Interviewer: A tryptophan on a β-strand, with helices and loops nearby, marks this site on a putative conserved small protein from Congregibacter. The binder is a nanobody, and numbering runs sequentially along each chain, without an antibody scheme.

Target: MADSPEREQRRADFLAQTARIPFAELQRYFAAGRLVLVSDDLDLIEVAVQLSEDNAPQFEAWLQDGLLGGVSDELATRWLVDEGMLWAVVADPWVLVQLRDAGAGAAAPDV

Starting nanobody: QVQLQESGGGLVQPGGSLRLSCAASGSTISNSIVGWYRQAPGKQREPVAISYTERLINYAEPVKGRFTISRDNAQNKVYLQMNSLKPEDTAVYYCWLWLFYPSSQSWGQGTQVTVSS

Computed backbone of the complex, before any changes:
Amino acid sequence: MADSPEREQRRADFLAQTARIPFAELQRYFAAGRLVLVSDDLDLIEVAVQLSEDNAPQFEAWLQDGLLGGVSDELATRWLVDEGMLWAVVADPWVLVQLRDAGAGAAAPDV
Amino acid sequence: QVQLQESGGGLVQPGGSLRLSCAASGSTISNSIVGWYRQAPGKQREPVAISYTERLINYAEPVKGRFTISRDNAQNKVYLQMNSLKPEDTAVYYCWLWLFYPSSQSWGQGTQVTVSS
């Protein structure tokens, strides 16, 4: 299904700002309650696009299904210890984050 | 320990208007999900208006076009403007706040709205 040119541009804009960031650099957003953890079952950029389009029913459904949620103290502590890396994109007022198995978090050095 | 205090309820005739106010303390609402629920006698509590952001708002079908939720982040308040009120809107209205961190929900004590001739 083809997207409008405006939607394609918004998707490209979000993709361009998406970065893999150490959780330590996101800690202030965690403390402020701005971090939203996105399930690996969802496309991070699509979530950002739907928020930018004010799709409240979709956002509500994702929250109710547990596909979006807050970051617990336990998980945040683990990410600080493990030097976890998160994919992050801003969808104001939220910072959407996603932990991906491939390339997510700090890896042990190779032997 | 978020505390929520509602005000603005009362008795109003059908077709009238009321504005509910909710003052929040113990946390800022700017990074919170906020909303209004209501409970009519003999019924379950139901969502009325939920503000996920200032713009990302979901209204229950019976109130769409009549009710408007808004925020005043500087005053840390949430409002519900209720227009074209109907007897079916009679309920106790509760302010509600959800934080992602620390993950929690908070409820006000409720304010009675009665729509009657």
């Amino acid at each position: 299904m083809a997207d409008s040119p405006e939607r394609e541009q918004r998707r490209a804009d979000f993709l361009a700002q998406t970065a893999r960031i150490p959780f330590a650099e996101l800690q202030r957003y965690f403390a402020a309650g701005r971090l939203v953890l996105v399930s690996d079952d969802l496309d991070l950029i699509e979530v950002a696009v739907q928020l930018s389009e004010d799709n409240a029913p979709q956002f509500e459904a994702w929250l109710q299904d547990g596909l979006l949620g807050g970051v617990s103290d336990e998980l945040a502590t683990r990410w600080l210890v493990d030097e976890g890396m998160l994919w992050a994109v801003v969808a104001d007022p939220w910072v959407l984050v996603q932990l991906r198995d491939a390339g997510a978090g700090a890896a042990a050095p190779d032997v | 320990q978020v505390q929520l205090q509602e005000s603005g309820g009362g008795l109003v005739q059908p077709g009238g208007s009321l504005r509910l106010s909710c003052a929040a303390s113990g946390s800022t609402i700017s990074n919170s999900i906020v909303g209004w629920y209501r409970q009519a006698p003999g019924k379950q509590r139901e969502p009325v208006a939920i503000s996920y952001t200032e713009r990302l708002i979901n209204y229950a079908e019976p109130v769409k076009g009549r009710f408007t939720i808004s925020r005043d982040n500087a005053q840390n308040k949430v409002y519900l403007q209720m227009n074209s009120l109907k007897p079916e809107d009679t309920a106790v209205y509760y302010c509600w706040l959800w934080l992602f961190y620390p993950s929690s929900q908070s409820w006000g004590q409720g304010t009675q709205v009665t729509v009657s001739s």

How does the nanobody meet that tryptophan, W94?

Designer: With T53 in CDR2 and F100 in CDR3. Every structure and binding outcome here is computed, with nothing measured. Each step makes one substitution in the template, meaning the best nanobody so far, and is judged against it.

Interviewer: Take Y101G. In CDR3, Y101 rests against target F30 and A31 and hydrogen-bonds to D73. Does the variant gain or lose affinity?

Designer: It loses predicted affinity, so the tyrosine stays. No reliable bound arrangement emerges, but glycine presumably cannot replace either the ring's surface or its polar tip.

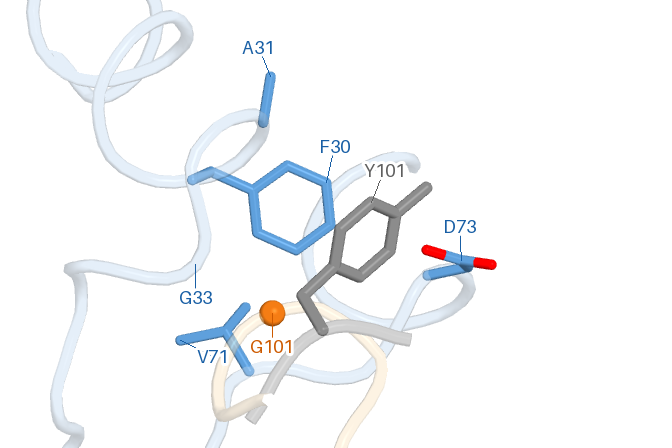
Y101G near target F30, A31 and D73, with the old side chain gray, the new residue orange and the target's residues blue. In every panel, a dashed line is a polar contact in that particular model; only those that persist from model to model count as bonds in the text.

Interviewer: S103V is also in CDR3, where the serine makes no consistent contact with the target. Does it damage binding?

Designer: No, predicted binding improves greatly, and this becomes the template. Valine reaches target G70 and A107, though the binder's W98 loses contact with target L63. A small nonpolar branch probably covers those small residues better than a hydroxyl can.

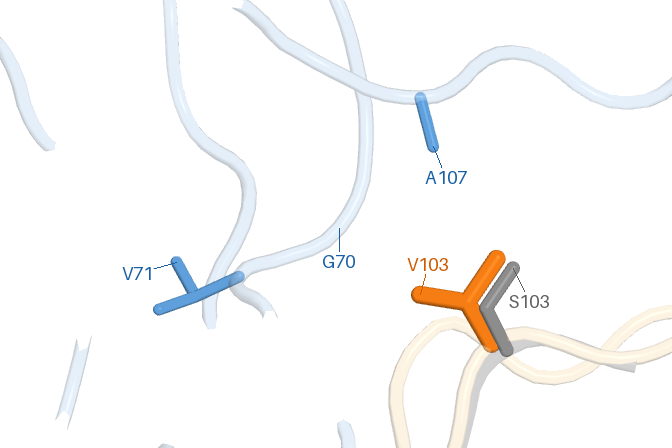
S103V beside target G70, V71 and A107.

Interviewer: Y52, in CDR2, lies against the target helix bearing F59, E60 and L63, and hydrogen-bonds to E60. Any binding penalty from Y52R?

Designer: Yes, a large predicted penalty, and Y52 is kept. The complex cannot be modelled with confidence. Arginine could in principle pair with glutamate, but a flexible, charged chain probably suits the neighbouring hydrophobic residues poorly.

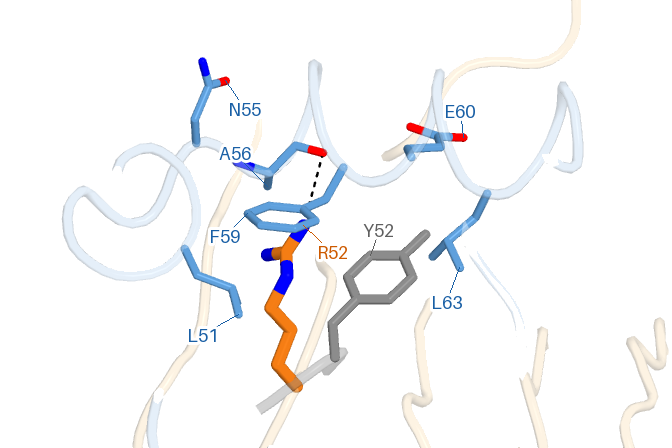
Y52R with target F59, E60 and L63.

Interviewer: F100 sits among target V36, L63, G69, G70 and W94. What would you expect from F100N?

Designer: Expect much weaker binding, so the template stands. The prediction settles on no trustworthy placement. This is a largely nonpolar pocket, and a short amide would likely underfill it while burying unsatisfied polar atoms.

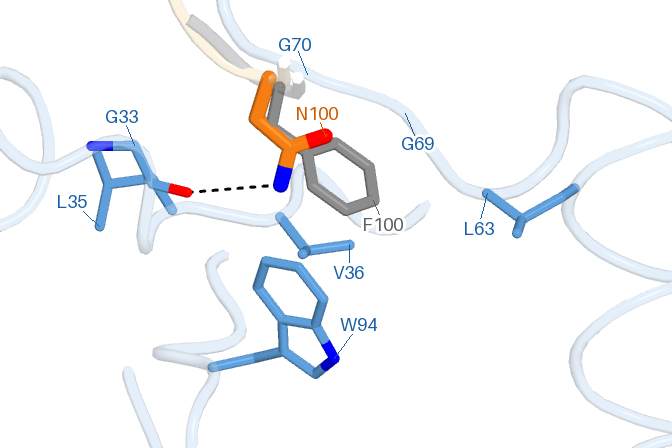
F100N among target V36, L63, G69, G70 and W94.

Interviewer: In CDR1, N31 touches target R34 and hydrogen-bonds to the backbone of A32. How would binding shift with N31L?

Designer: It is predicted to weaken, and we keep asparagine. Leucine still meets R34, but the bond to A32 disappears. That loss, or extra greasy bulk beside a polar loop, could explain the result.

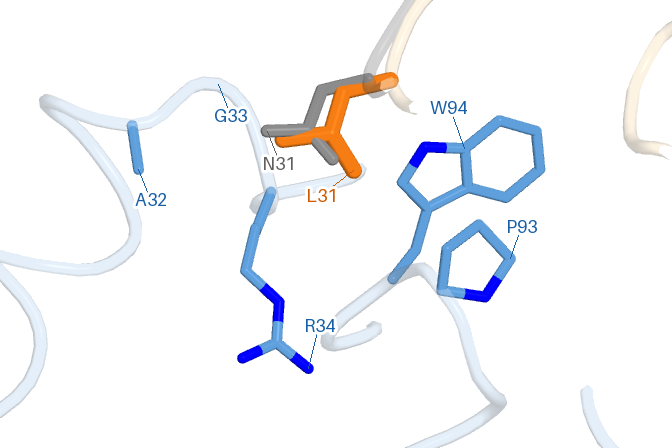
N31L next to target A32, G33 and R34.

Interviewer: L56, in CDR2, currently contacts target D54, N55, A56 and F59. Is L56M a gain or a loss?

Designer: A large gain in predicted affinity, making it the new template. Methionine keeps those contacts and reaches target L51, which leucine touched in the starting design. The binder's Y52 also picks up target A56, while its R55 lies less snugly against D54. A longer, unbranched chain probably fits this hydrophobic patch more easily.

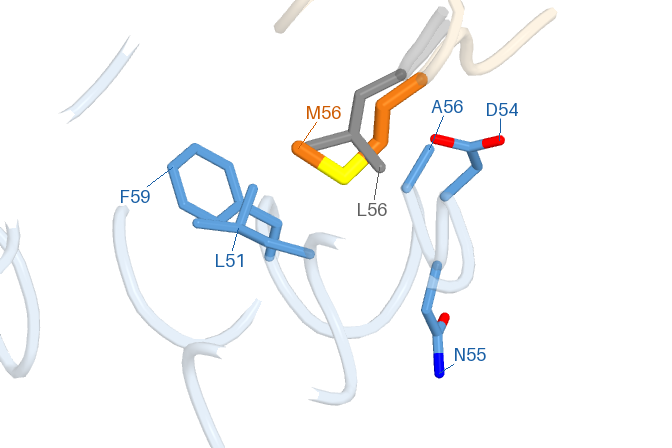
L56M with target L51, D54, N55, A56 and F59.

Interviewer: Back to Y101, with its ring on target F30 and A31 and its bond to D73. Does Y101K hurt binding?

Designer: It does; modelled binding suffers badly, and the template is unchanged. Lysine still touches F30 and A31 but forms no bond to D73. Opposite charge alone apparently cannot replace a rigid ring holding a hydrogen-bond donor in place.

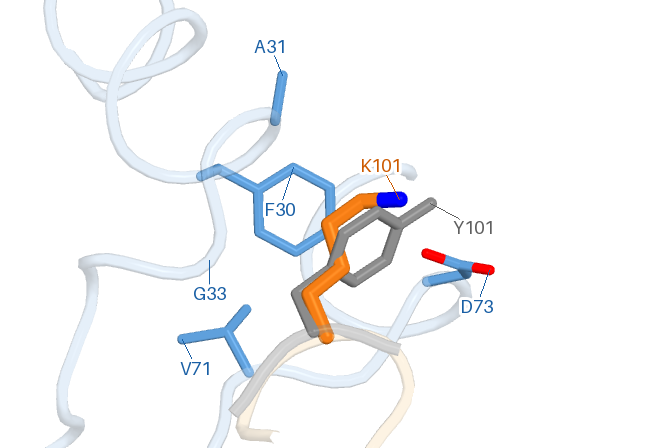
Y101K near target F30, A31 and D73.

Interviewer: Q105, in CDR3, has no lasting contact with the target. Is there a penalty for Q105E?

Designer: None is predicted, and no bonus either, so glutamine remains. Glutamate also stays clear of the target, which probably leaves its charge little to act on.

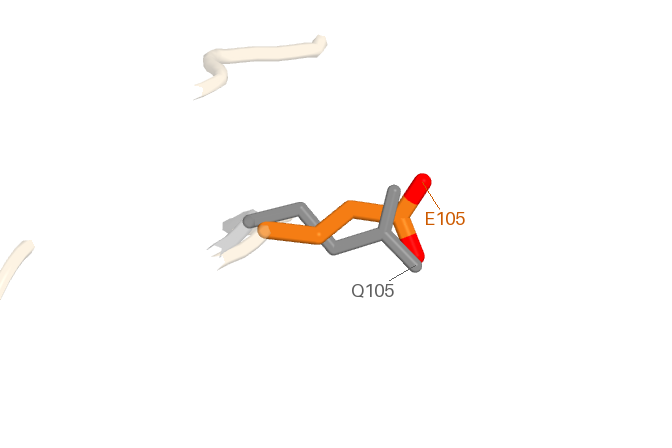
Q105E, with no target residue close enough to be drawn.

Interviewer: Y52 now touches target A56, F59, E60 and L63, and hydrogen-bonds to E60. What should we expect if Y52F removes its hydroxyl?

Designer: Expect weaker binding, so tyrosine is retained. Phenylalanine touches all the same residues and loses only the hydrogen bond, suggesting that the bond itself contributes. Together with the arginine result, this points to a need for both ring and donor.

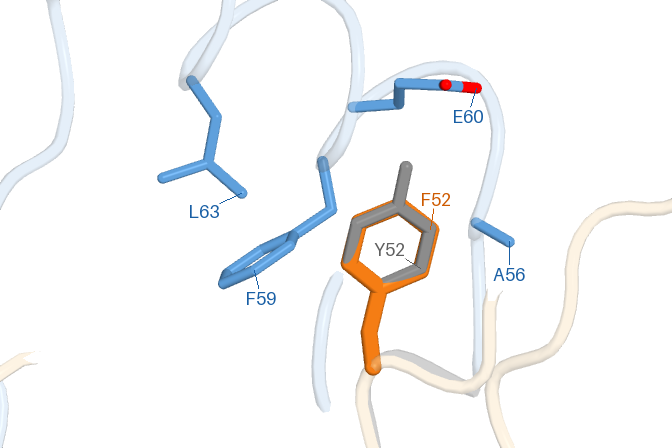
Y52F against target A56, F59, E60 and L63.

Interviewer: R55, in CDR2, forms a salt bridge with target D54. How would binding respond to R55K?

Designer: The prediction hardly shifts, and arginine stays. Lysine only grazes D54. Either the salt bridge adds little, or a positive charge nearby is enough.

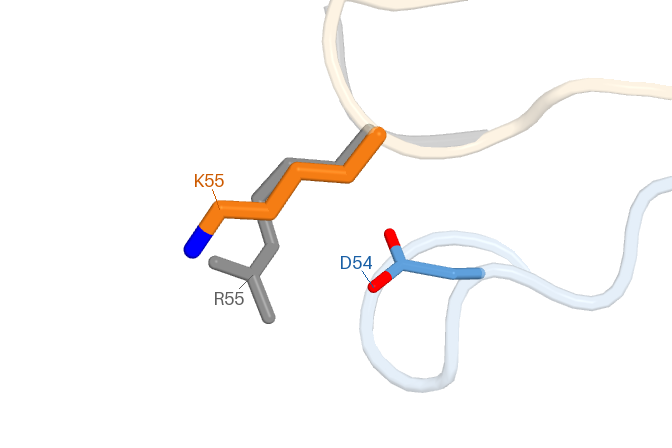
R55K beside target D54.

Interviewer: F100H puts a different ring in the pocket formed by target V36, L63, G69, G70 and W94. Does affinity rise or fall?

Designer: Predicted affinity falls sharply, so we keep F100. Histidine holds on to V36 and W94 and touches G33, but loses L63, G69 and G70. Its smaller, more polar ring seems unable to span the pocket.

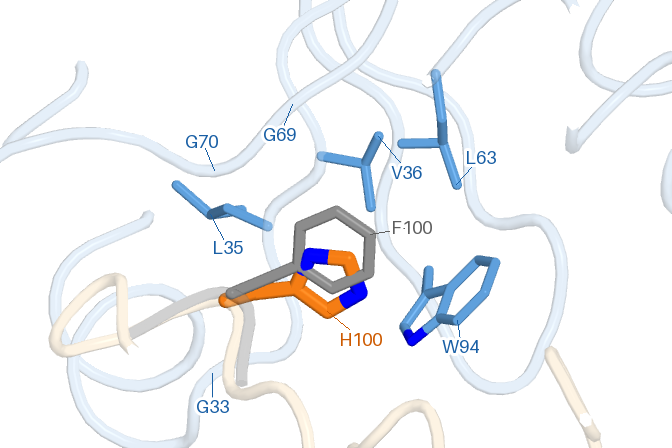
F100H with target G33, V36, L63 and W94.

Interviewer: Consider Y101V, replacing the tyrosine that covers target F30 and A31 and bonds to D73. Is binding harmed?

Designer: Yes, severely in the prediction, and Y101 remains. Valine contacts F30 and G33 but loses A31 and D73. Hydrophobicity alone looks insufficient. Glycine, lysine and valine all lack both the ring and its hydroxyl, so we cannot say which matters more.

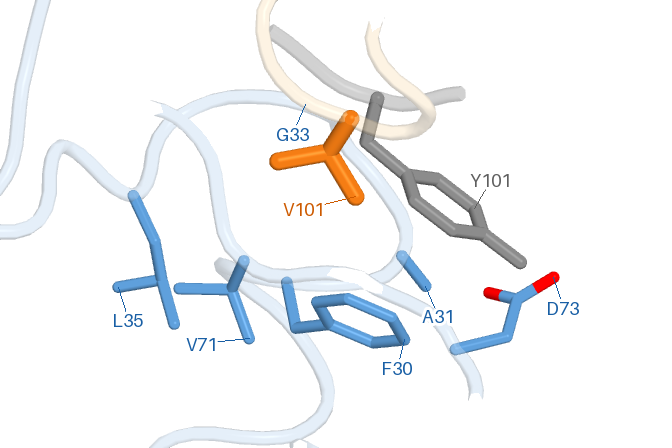
Y101V near target F30, A31, G33 and D73.

Interviewer: S32, in CDR1, just brushes target W94. Does S32G carry a cost?

Designer: Neither a cost nor a benefit is predicted, so serine is kept. Glycine makes no persistent contact, which suggests that the light touch on W94 is dispensable.

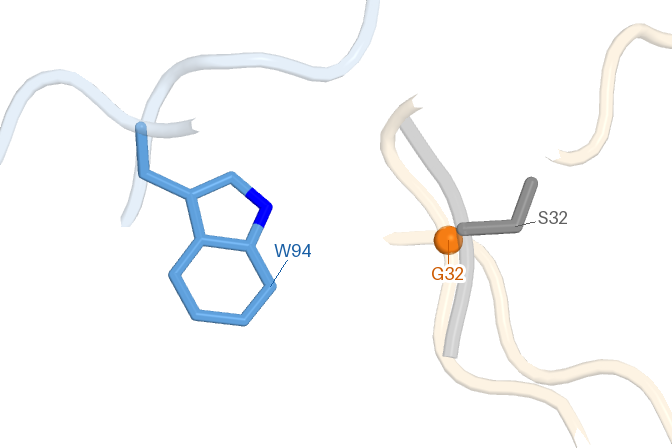
S32G beside target W94.

Interviewer: F100Y adds a hydroxyl to the ring lying among target V36, L63, G69, G70 and W94. What is your expectation?

Designer: Expect far weaker binding, leaving the template as it is. Tyrosine preserves those contacts except L63, which histidine also loses. The pocket probably has no room or partner for a hydroxyl. Every replacement tried here is more polar than phenylalanine, and each fares much worse.

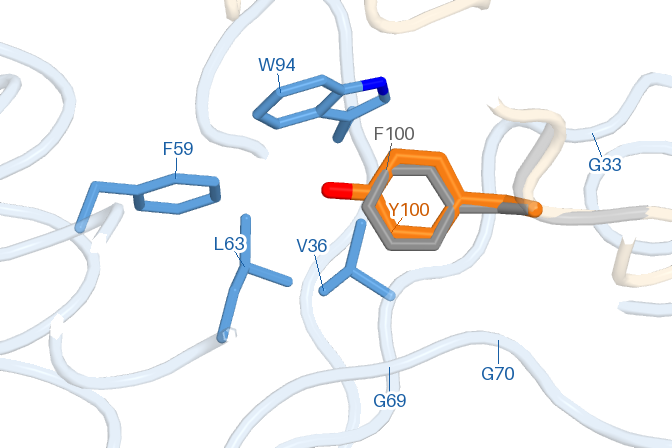
F100Y among target V36, L63, G69, G70 and W94.

Interviewer: M56 lies across target L51, D54, N55, A56 and F59. Which way would M56N move binding?

Designer: It is predicted to weaken greatly, so methionine stays. Asparagine keeps D54 and A56 and hydrogen-bonds to the A56 backbone, while the binder's R55 settles against D54 again. But L51, N55 and F59 are lost. The new bond apparently cannot repay the missing nonpolar contact.

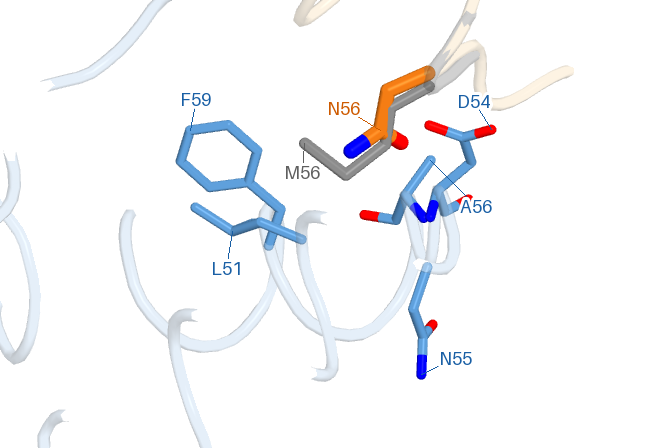
M56N with target L51, D54, N55, A56 and F59.

Interviewer: I33, in CDR1, makes only glancing contact with target F59, L63 and W94. Does I33T gain or lose affinity?

Designer: It loses a great deal of predicted affinity and is not carried forward. Threonine has no stable contact with the target. Such faint contacts hardly explain so large an effect, though a hydroxyl may be unwelcome beside those hydrophobic residues.

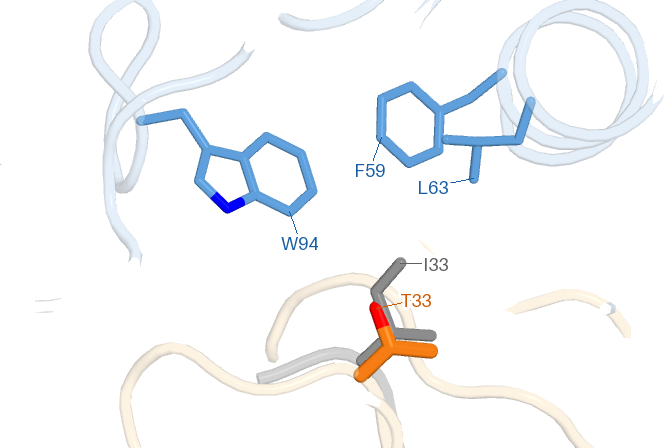
I33T near target F59, L63 and W94.

Interviewer: At the same position, I33P replaces the isoleucine skimming target F59, L63 and W94. Does that impair binding?

Designer: No, predicted binding improves, and this becomes the template. Proline itself only brushes L63 and W94, but its neighbours rearrange. The binder's M56 reaches target W94, and its N58 reaches target A56 and P57. Meanwhile, binder N31 loses its bond to target A32, and binder Y52 loses target A56 and L63. Proline, nonpolar unlike threonine, may help by constraining the backbone, but the contacts don't establish a cause.

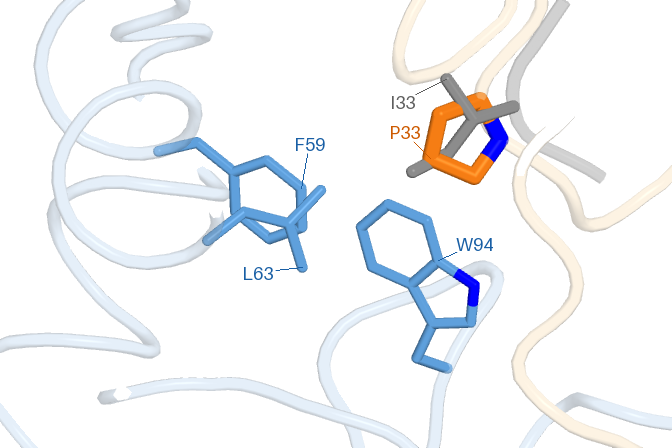
I33P near target F59, L63 and W94.

Interviewer: N31 now touches target R34 and hydrogen-bonds through its own backbone to W94. Any penalty from N31G?

Designer: None in the prediction, and no gain, so asparagine stays. Glycine keeps the backbone bond, and although it no longer touches R34, the binder's S30 forms a hydrogen bond there. The side chain seems dispensable in this template. Leucine's earlier penalty could reflect its bulk, or the A32 bond that template still had.

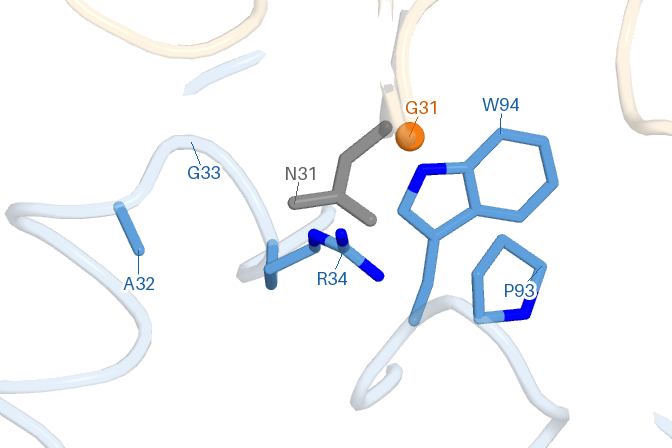
N31G next to target R34 and W94.

Interviewer: Which design comes out best overall?

Designer: The one carrying S103V, L56M and I33P. Its interface is modelled with confidence, and it is predicted to bind far better than the starting nanobody.

Final nanobody: QVQLQESGGGLVQPGGSLRLSCAASGSTISNSPVGWYRQAPGKQREPVAISYTERMINYAEPVKGRFTISRDNAQNKVYLQMNSLKPEDTAVYYCWLWLFYPVSQSWGQGTQVTVSS

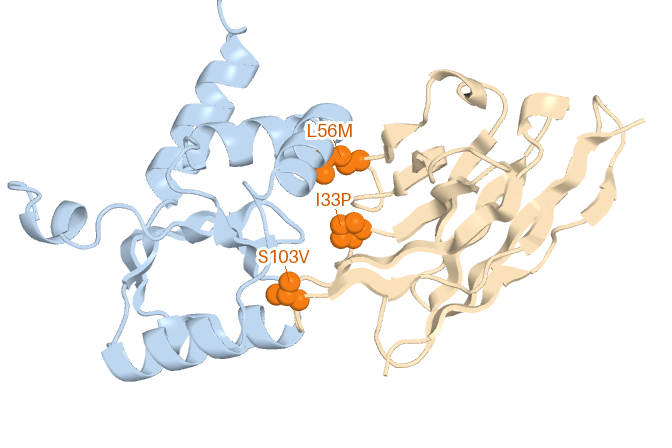
The whole final complex, with the target pale blue, the binder pale orange and the side chains that differ from the start shown as orange spheres.

Interviewer: What does this target want from a binder?

Designer: The predictions favor a hydrophobic centre flanked by well-placed hydrogen bonds. In CDR3, that means phenylalanine at 100 in the pocket of target V36, L63 and W94, tyrosine at 101 covering target F30 and A31 while bonding to D73, and a small nonpolar valine at 103 against target G70. In CDR2, they favor tyrosine at 52, bonding to target E60, and a long, flexible methionine at 56 reaching target L51 and F59. In CDR1, proline is preferred at 33.

Binder positions 32, 55 and 105 tolerate the modest substitutions tried, and 31 accepts glycine, though leucine fares worse. The predictions argue against polar replacements at 33, 56 and 100, even a single added hydroxyl, and against trading either tyrosine for a positive charge just because an acidic residue lies nearby.